The target is a GntR family transcriptional regulator from Planctomycetota, possibly a single domain of the protein. The binder is an antibody Fv with a heavy chain (HC) and a light chain (LC).

Target sequence: MLIQIQSGSGPIYQQIVDQIRFRIVAGQLRSGEELPTIRGLAESLQVNPNTIARAYRELEHEGLVEKRRTTGTFVSENSGSKSPARRRRLLTPEIDKLLILAGHLGVAKEELNELIQTRQKVIERRGKQQ

Starting binder: VH: EVQLQESGPSLVKPSQTLSLTCSVTGDSITHIIWSWIRKFPGNKLEYMGYIVDKDDTEYHPSLKSRISITRDTSKNQYYLQLNSVTTEDTATYYCARFPFDYWGQGTSVTVSS VL: DIVLTQSPATLSVTPGDSVSLSCRASQSVNDNLHWYQQKSHESPRLLIKYASTRASGIPSRFSGSGSGTDFTLSINSVETEDFGMYFCQQTKSTLSTFGGGTKLEIK

This is the structural model for those sequences.
């Protein structure tokens, strides 16, 4: 699993949470799949194991991952790609932030919709080139 | 509800091995970080070490030559062994779960002849 | 080792007073600083996690603030059950460390 930590993009544990959450919701990490070991991921990212443990606890609190009798942390059976309500709950705060920013910048509703469609095409083109 | 409970001897002679058990209910030790911490007379707390993942451990440098932390996931228990004890190991010993929201009640261990 | 220095060592107050306890780290721990209360013959009780988040079941008179190296535990209107020892702990390093404690006692 490739996670990229960016300086200035918020607390490291939260960046880890956000990137794993995205992979689960997008179906890249499937229900029942095991996440990396805490020390393995900490070594890979050059961060403290407590940072990974904090991120995994947050994902567990959100219901995205679960523990089992076997050692490890696993994507839960009810991960976000199977729950429309969960998908809406994850997207709503981001949409609110966008709408608030657009309001501050004086962006009209039609202009915002056009920008969204343009960005969707750019993101889709990037995914196909890989 | 998560509960941790320490058990073991209350009196150990110098040069012997101290062995303690932490029994866990309400959570699984197969996940996250599980720790041993001790409090000396005079209220000084020392983080002794932890066990994580597939029996990976890390220990306080002053203890690493004589400490061992192990677990039995089928019993949901993890263990502390401290070899070659001296009177300076007299303390109350706690087990705790990351992020240290749950602690055992503590077990008082005296090392004396 | 990240050293945590707590001050004052002892704080004598009357119930109803408001107090602040200090914890200073020898290097930045970001928000990885936690506060505990420990009464005689009891295990530590988590009060505040990650500098400012009150743990479940902790009265609102307890609050935490700070980040980096300087942290404060505030108790608004001390109650008689609040007397005892208070410790800070950092978890920035996996082998975490504790402060030496502040004793809150009745004047």
């Amino acid at each position: 699993m490739l996670i990229q930590i960016q300086s200035g993009s918020g607390p490291i544990y939260q960046q880890i949470v956000d990137q794993i959450r995205f992979r689960i919701v997008a179906g890249q990490l499937r229900s029942g799949e095991e996440l990396p070991t805490i020390r393995g991921l900490a070594e890979s990212l050059q961060v403290n194991p407590n940072t990974i443990a904090r991120a995994y606890r947050e994902l567990e609190h959100e219901g995205l991952v679960e523990k089992r009798r076997t050692t490890g942390t696993f994507v839960s059976e009810n991960s976000g790609s199977k729950s429309p309500a969960r998908r809406r709950r994850l997207l709503t705060p981001e949409i609110d932030k966008l709408l608030i920013l657009a309001g501050h910048l004086g962006v009209a509703k039609e202009e915002l919709n056009e920008l969204i469609q343009t960005r969707q095409k750019v993101i889709e083109r990037r995914g196909k080139q890989q | 509800e998560v509960q941790l409970q320490e058990s073991g001897p209350s009196l150990v002679k110098p040069s012997q091995t101290l062995s303690l058990t932490c029994s866990v209910t309400g959570d699984s030790i197969t996940h996250i970080i599980w720790s041993w911490i001790r409090k000396f007379p005079g209220n000084k707390l020392e983080y002794m070490g932890y066990i994580v993942d597939k029996d990976d451990t890390e220990y306080h440098p002053s203890l690493k030559s004589r400490i061992s932390i192990t677990r039995d996931t089928s019993k949901n228990q993890y263990y502390l062994q401290l070899n070659s004890v001296t009177t300076e190991d007299t303390a109350t010993y706690y087990c705790a779960r990351f992020p240290f929201d749950y602690w055992g009640q503590g077990t008082s261990v005296t090392v004396s002849s | 080792d990240i050293v945590l220095t707590q001050s004052p060592a002892t704080l004598s107050v009357t119930p109803g007073d408001s107090v602040s306890l200090s914890c200073r780290a020898s290097q930045s721990v970001n928000d990885n600083l936690h506060w505990y209360q420990q009464k005689s013959h009891e295990s530590p009780r988590l009060l505040i996690k990650y500098a400012s988040t009150r743990a479940s079941g902790i009265p609102s008179r307890f609050s935490g603030s700070g980040s980096g190296t300087d942290f404060t535990l505030s108790i608004n209107s001390v109650e008689t059950e609040d007397f005892g020892m208070y410790f800070c702990q950092q978890t920035k390093s996996t082998l975490s460390t504790f402060g030496g404690g502040t004793k809150l006692e009745i004047k």

The site combines helical residues, including I38, R39, N50, A53, R54, R57 and E60, with loop residues such as N48 and the stretch from K67 to T73. It is rich in positive charge.

Numbering is sequential along each chain, and residues without an HC or LC label belong to the target. All structures and binding effects here are computed, and none has been tested experimentally. Each variant is compared with the parent sequence, the best design up to that point.

## Variant 1

Q: What happens when HC R97F in CDR-H3 joins LC T91Y in CDR-L3?

A: The pair is predicted to destabilize the complex. HC R97 lies against the like-charged R57, whereas phenylalanine finds no lasting partner. LC 91 trades a backbone hydrogen bond with N50 for contact with N48 and N50. The pose shifts, and HC D27 loses its salt bridge to K67. Either ring could be responsible.

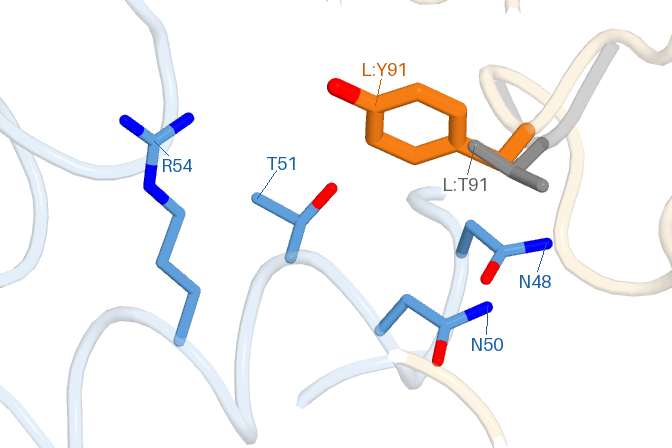
LC T91Y near N48, N50 and R54, with the old binder laid onto the new pose (old side chain gray, new orange, target residues blue). Only one of the repeated predictions is pictured each time, with dashes for its possible hydrogen bonds; the text counts only contacts that most of the models share.

## Variant 2

Q: How does HC H31N in CDR-H1 fare alongside LC D31E in CDR-L1?

A: Strong destabilization is predicted, and the binder cannot be placed reliably. In the parent sequence, HC H31 hydrogen-bonds to E60 and T73, while LC D31 forms a salt bridge with R54. This variant alone cannot tell which change matters.

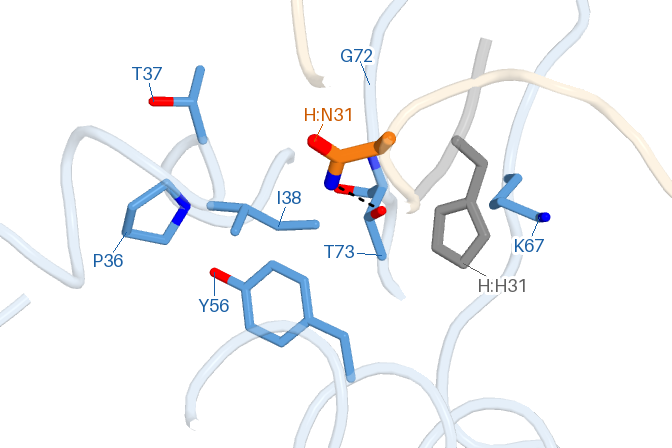
HC H31N with Y56, K67, G72 and T73.

## Variant 3

Q: What does HC R97K do?

A: It is predicted to stabilize the complex and enters the parent sequence. Lysine gives up arginine's direct contact with R57 but remains near the positive charges of R57 and K67. A slimmer side chain may ease crowding, though the contacts offer no clear explanation.

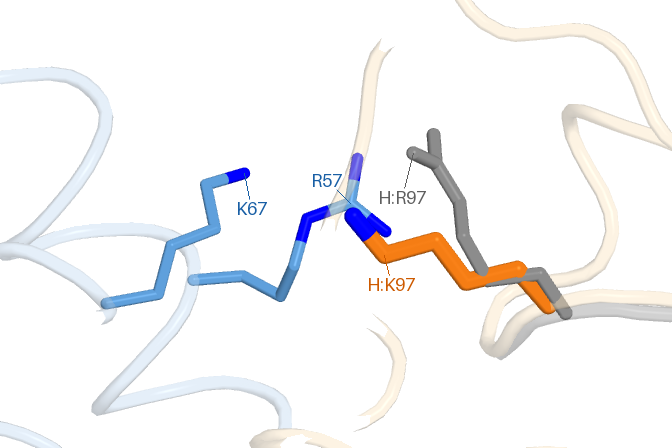
HC R97K beside R57 and K67.

## Variant 4

Q: And LC D31E by itself?

A: This mutation is predicted to destabilize the complex greatly, leaving no trustworthy pose. Glutamate keeps the charge that pairs with R54 but is one methylene longer, so the salt bridge may depend on aspartate's shorter reach. This change could account for variant 2.

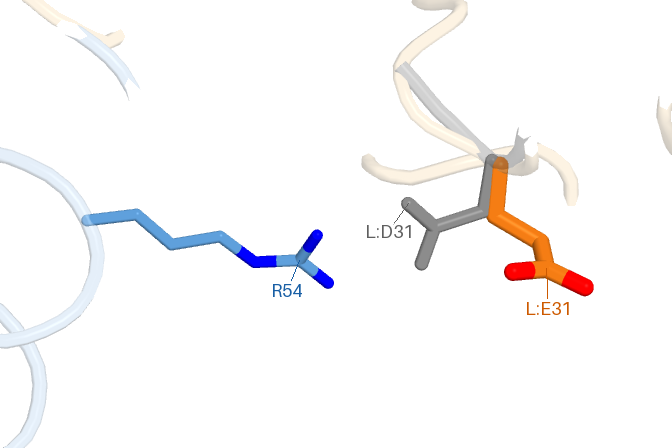
LC D31E near R54, laid onto the earlier design's pose.

## Variant 5

Q: How do HC H31N and LC D31E behave with HC K97 present?

A: Again the prediction is severe destabilization, with the binding arrangement uncertain. HC H31 touches K67 and bonds to T73 in the parent sequence, and LC D31 pairs with R54. Since LC D31E is so damaging alone, we learn little about the asparagine.

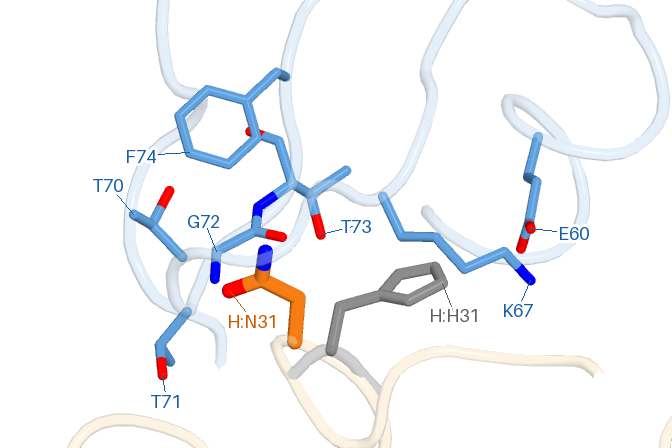
HC H31N near E60, K67 and T73, laid onto the earlier design's pose.

## Variant 6

Q: What follows from HC Y50F in CDR-H2 plus LC Y50W in CDR-L2?

A: The complex is predicted to be far less stable, and no dependable pose emerges. HC Y50 only grazes R39 and P49, while LC Y50 rests against R54. Losing a hydroxyl from the first or enlarging the ring of the second could be the cause.

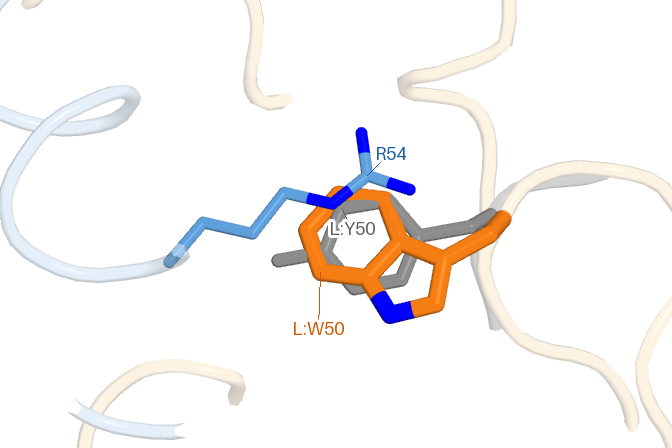
LC Y50W beside R54, laid onto the earlier design's pose.

## Variant 7

Q: What about serines in CDR-H1 and CDR-H2, through HC T30S and HC D56S?

A: Together they are predicted to destabilize the complex sharply, and the binder's placement becomes unclear. HC T30 nestles against R69, T70 and T71 and hydrogen-bonds to the backbone of R68 and G72. HC D56 contacts R39. Serine removes a methyl group from one and a complementary charge from the other, and either might matter.

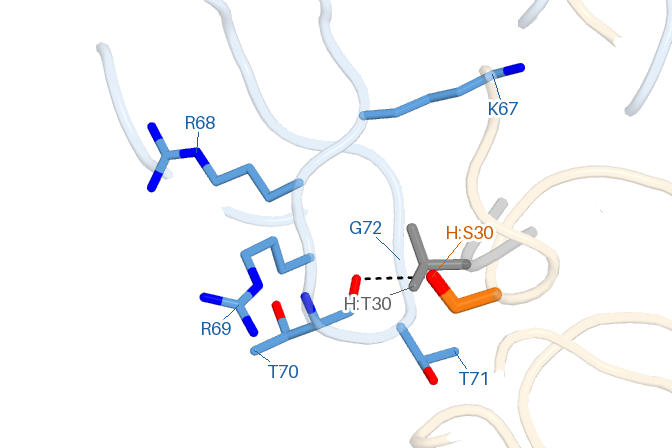
HC T30S with the target loop from K67 to G72.

## Variant 8

Q: How does the complex respond to HC I32E in CDR-H1 with HC D56Y?

A: Destabilization is predicted. HC 32 exchanges contact against R57 for salt bridges with R57 and K67, but also approaches the negative E60. HC Y56 still touches R39. HC T30 loses its bonds to R68 and G72, which HC H31 takes over. New salt bridges evidently need not outweigh nearby repulsion or rearrangement, although the tyrosine may share the blame.

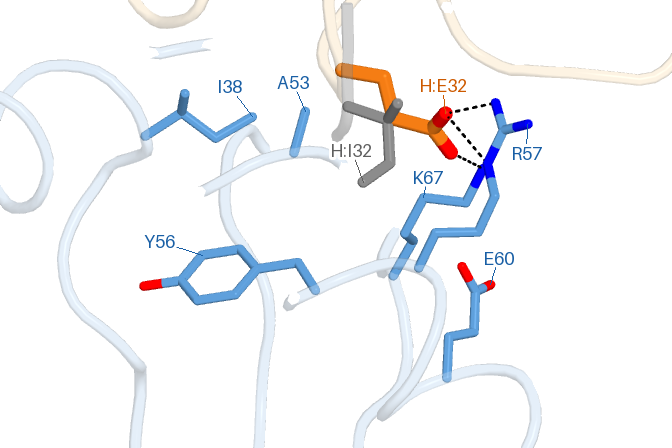
HC I32E among Y56, R57, E60 and K67.

## Variant 9

Q: What is the effect of HC T57S in CDR-H2?

A: It is predicted to destabilize the complex. The backbone of HC T57 hydrogen-bonds to R39, which serine merely brushes. HC Y50 gains a bond to R39, apparently without compensating. Threonine's branched side chain may help hold the backbone in position.

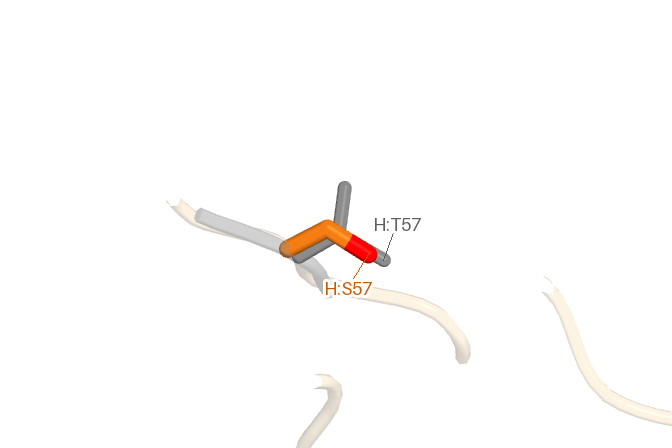
HC T57S, with no target residue close enough to be drawn.

## Variant 10

Q: What if HC H31N is paired with LC K92D in CDR-L3?

A: This combination is predicted to stabilize the complex, and both mutations carry forward. HC N31 preserves the contacts with K67 and T73, and LC D92 keeps the backbone bond to N48. Elsewhere, HC K54 gains a hydrogen bond to T71 and HC E58 a salt bridge with R39, while HC F98 leaves R54 and LC T94 leaves P49. Swapping lysine for aspartate plausibly suits this positive site, but neither mutation can be credited alone.

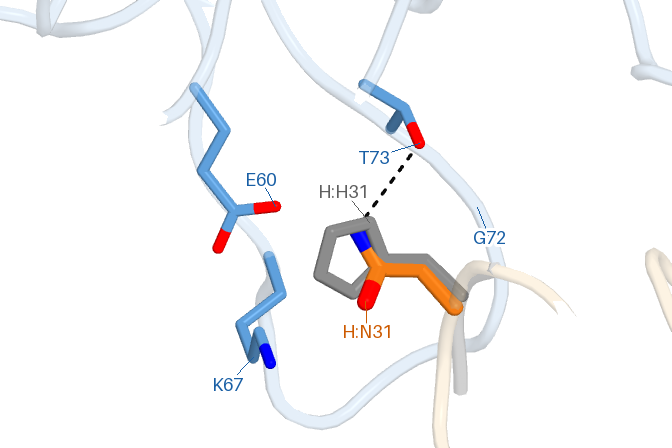
HC H31N with E60, K67, G72 and T73.

## Variant 11

Q: Where do HC D27A in CDR-H1 and LC D31R lead?

A: They lead to a large predicted destabilization, without a credible pose. The original aspartates form salt bridges with K67 and R54, respectively. Alanine cannot replace the first, and arginine would put like charges together at the second, so lost charge pairing is a likely cause.

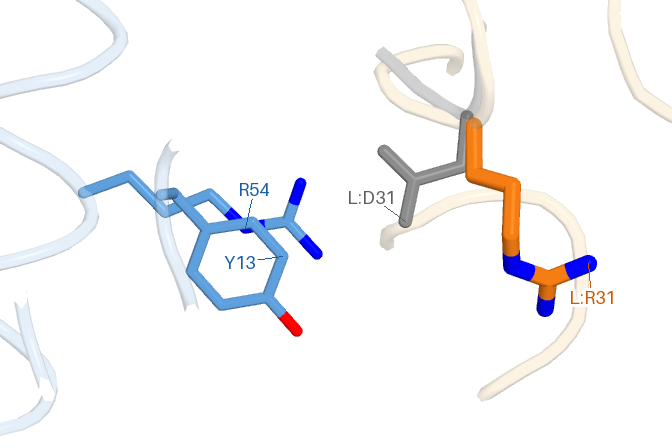
LC D31R near Y13 and R54, laid onto the earlier design's pose.

## Variant 12

Q: How does LC S93Y in CDR-L3 compare with the parent sequence?

A: The complex is predicted to lose stability. LC S93 hydrogen-bonds through its backbone to N48 and N50, whereas tyrosine keeps only a faint contact with N48. The bulky ring may prevent the loop from approaching closely.

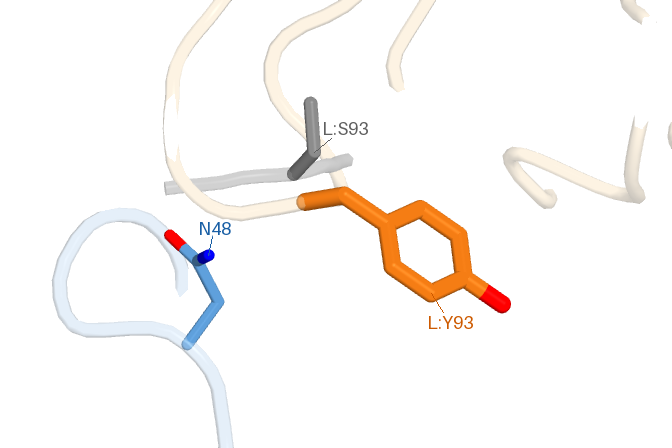
LC S93Y beside N48.

## Variant 13

Q: What does HC T30N bring?

A: It is predicted to destabilize the complex. Asparagine keeps the hydrogen bond to the R68 backbone and adds one to that of R69, but the backbone link to G72 disappears. HC K54 also loses its bond to T71. Threonine's compact, branched shape seems to fit this target loop better.

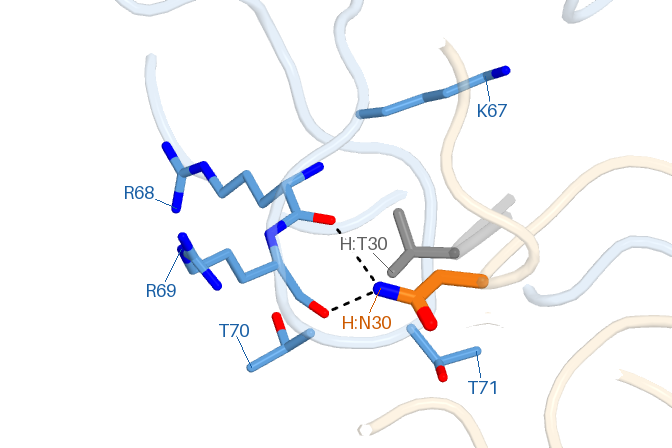
HC T30N with the target loop from K67 to T71.

## Variant 14

Q: What comes of HC I33D in CDR-H1 with HC D101L in CDR-H3?

A: Severe destabilization is predicted, and the pose is unresolved. HC I33 covers the small, nonpolar A53, and HC D101 forms a salt bridge with R57. The mutations put a charge at a hydrophobic contact and remove one from an ion pair, and either could be costly.

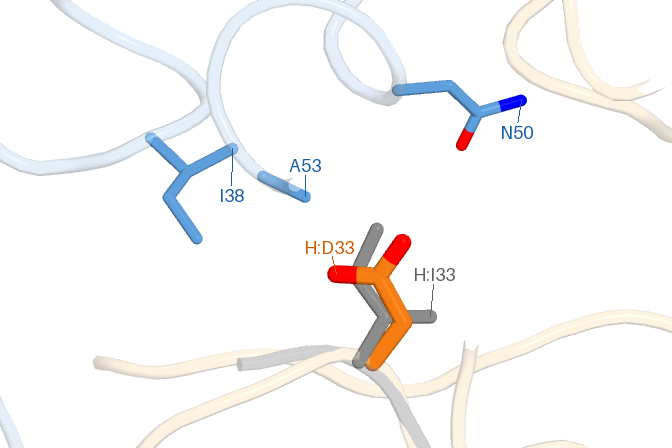
HC I33D near I38, N50 and A53, laid onto the earlier design's pose.

## Variant 15

Q: How do HC S28M and HC I32L, both in CDR-H1, turn out?

A: They are predicted to stabilize the complex, and both are kept. Methionine extends the contact at HC 28 from K67 to R68. Leucine touches Y56 as well as R57, and HC N31 gains a hydrogen bond to E60. Broader contact with the aromatic ring and the aliphatic stems of the basic residues may explain the shared gain.

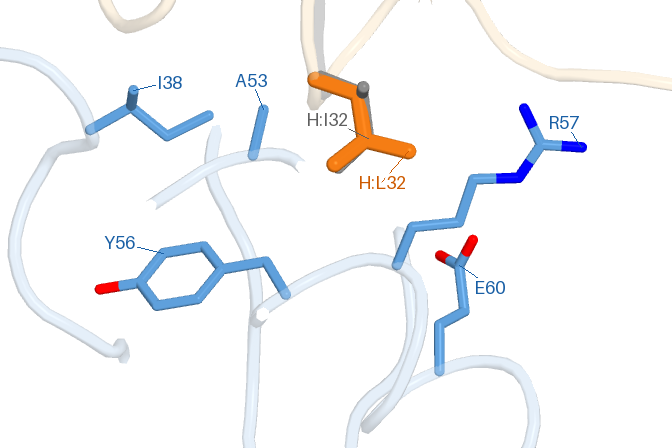
HC I32L among A53, Y56, R57 and E60.

## What this target wants

The best design is variant 15, which carries HC S28M, H31N, I32L and R97K together with LC K92D. Its modeled interface is confident, and the complex is predicted to be far more stable than at the start.

Final binder: VH: EVQLQESGPSLVKPSQTLSLTCSVTGDMITNLIWSWIRKFPGNKLEYMGYIVDKDDTEYHPSLKSRISITRDTSKNQYYLQLNSVTTEDTATYYCAKFPFDYWGQGTSVTVSS VL: DIVLTQSPATLSVTPGDSVSLSCRASQSVNDNLHWYQQKSHESPRLLIKYASTRASGIPSRFSGSGSGTDFTLSINSVETEDFGMYFCQQTDSTLSTFGGGTKLEIK

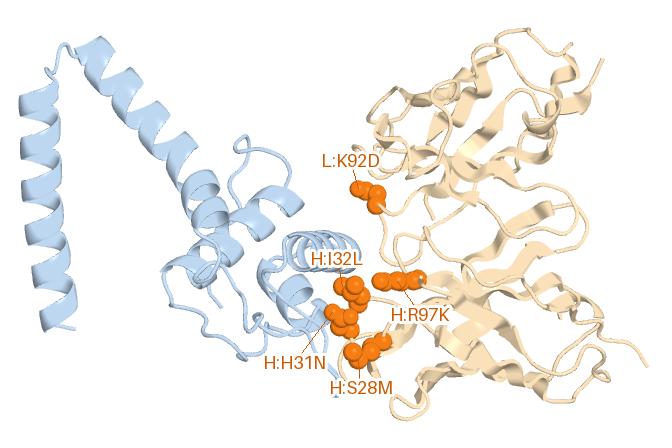
The whole final complex, with the target pale blue, the binder pale orange and the side chains that differ from the start as orange spheres.

The predictions favor acidic partners for the target's positive residues: HC D27 for K67, HC E58 for R39, HC D101 for R57 and LC D31 for R54. The evidence is clearest at LC 31, where even glutamate is a poor substitute.

They also favor compact polar residues where backbone hydrogen bonds form, with threonine at HC 30 and HC 57 and serine at LC 93. HC N31 reaches E60 and T73, while HC D53 bonds to the backbone of I38 and R39. Nonpolar contact comes from HC M28, L32, I33 and F98, and LC Y50 lies against R54. At HC 97, lysine is preferred to arginine.

The models argue against lengthening LC D31, adding bulk at LC 93, or trading the anchoring threonines for asparagine at HC 30 or serine at HC 57. Acidic residues at HC 32 or HC 33 also look risky, although they appear only in paired mutations.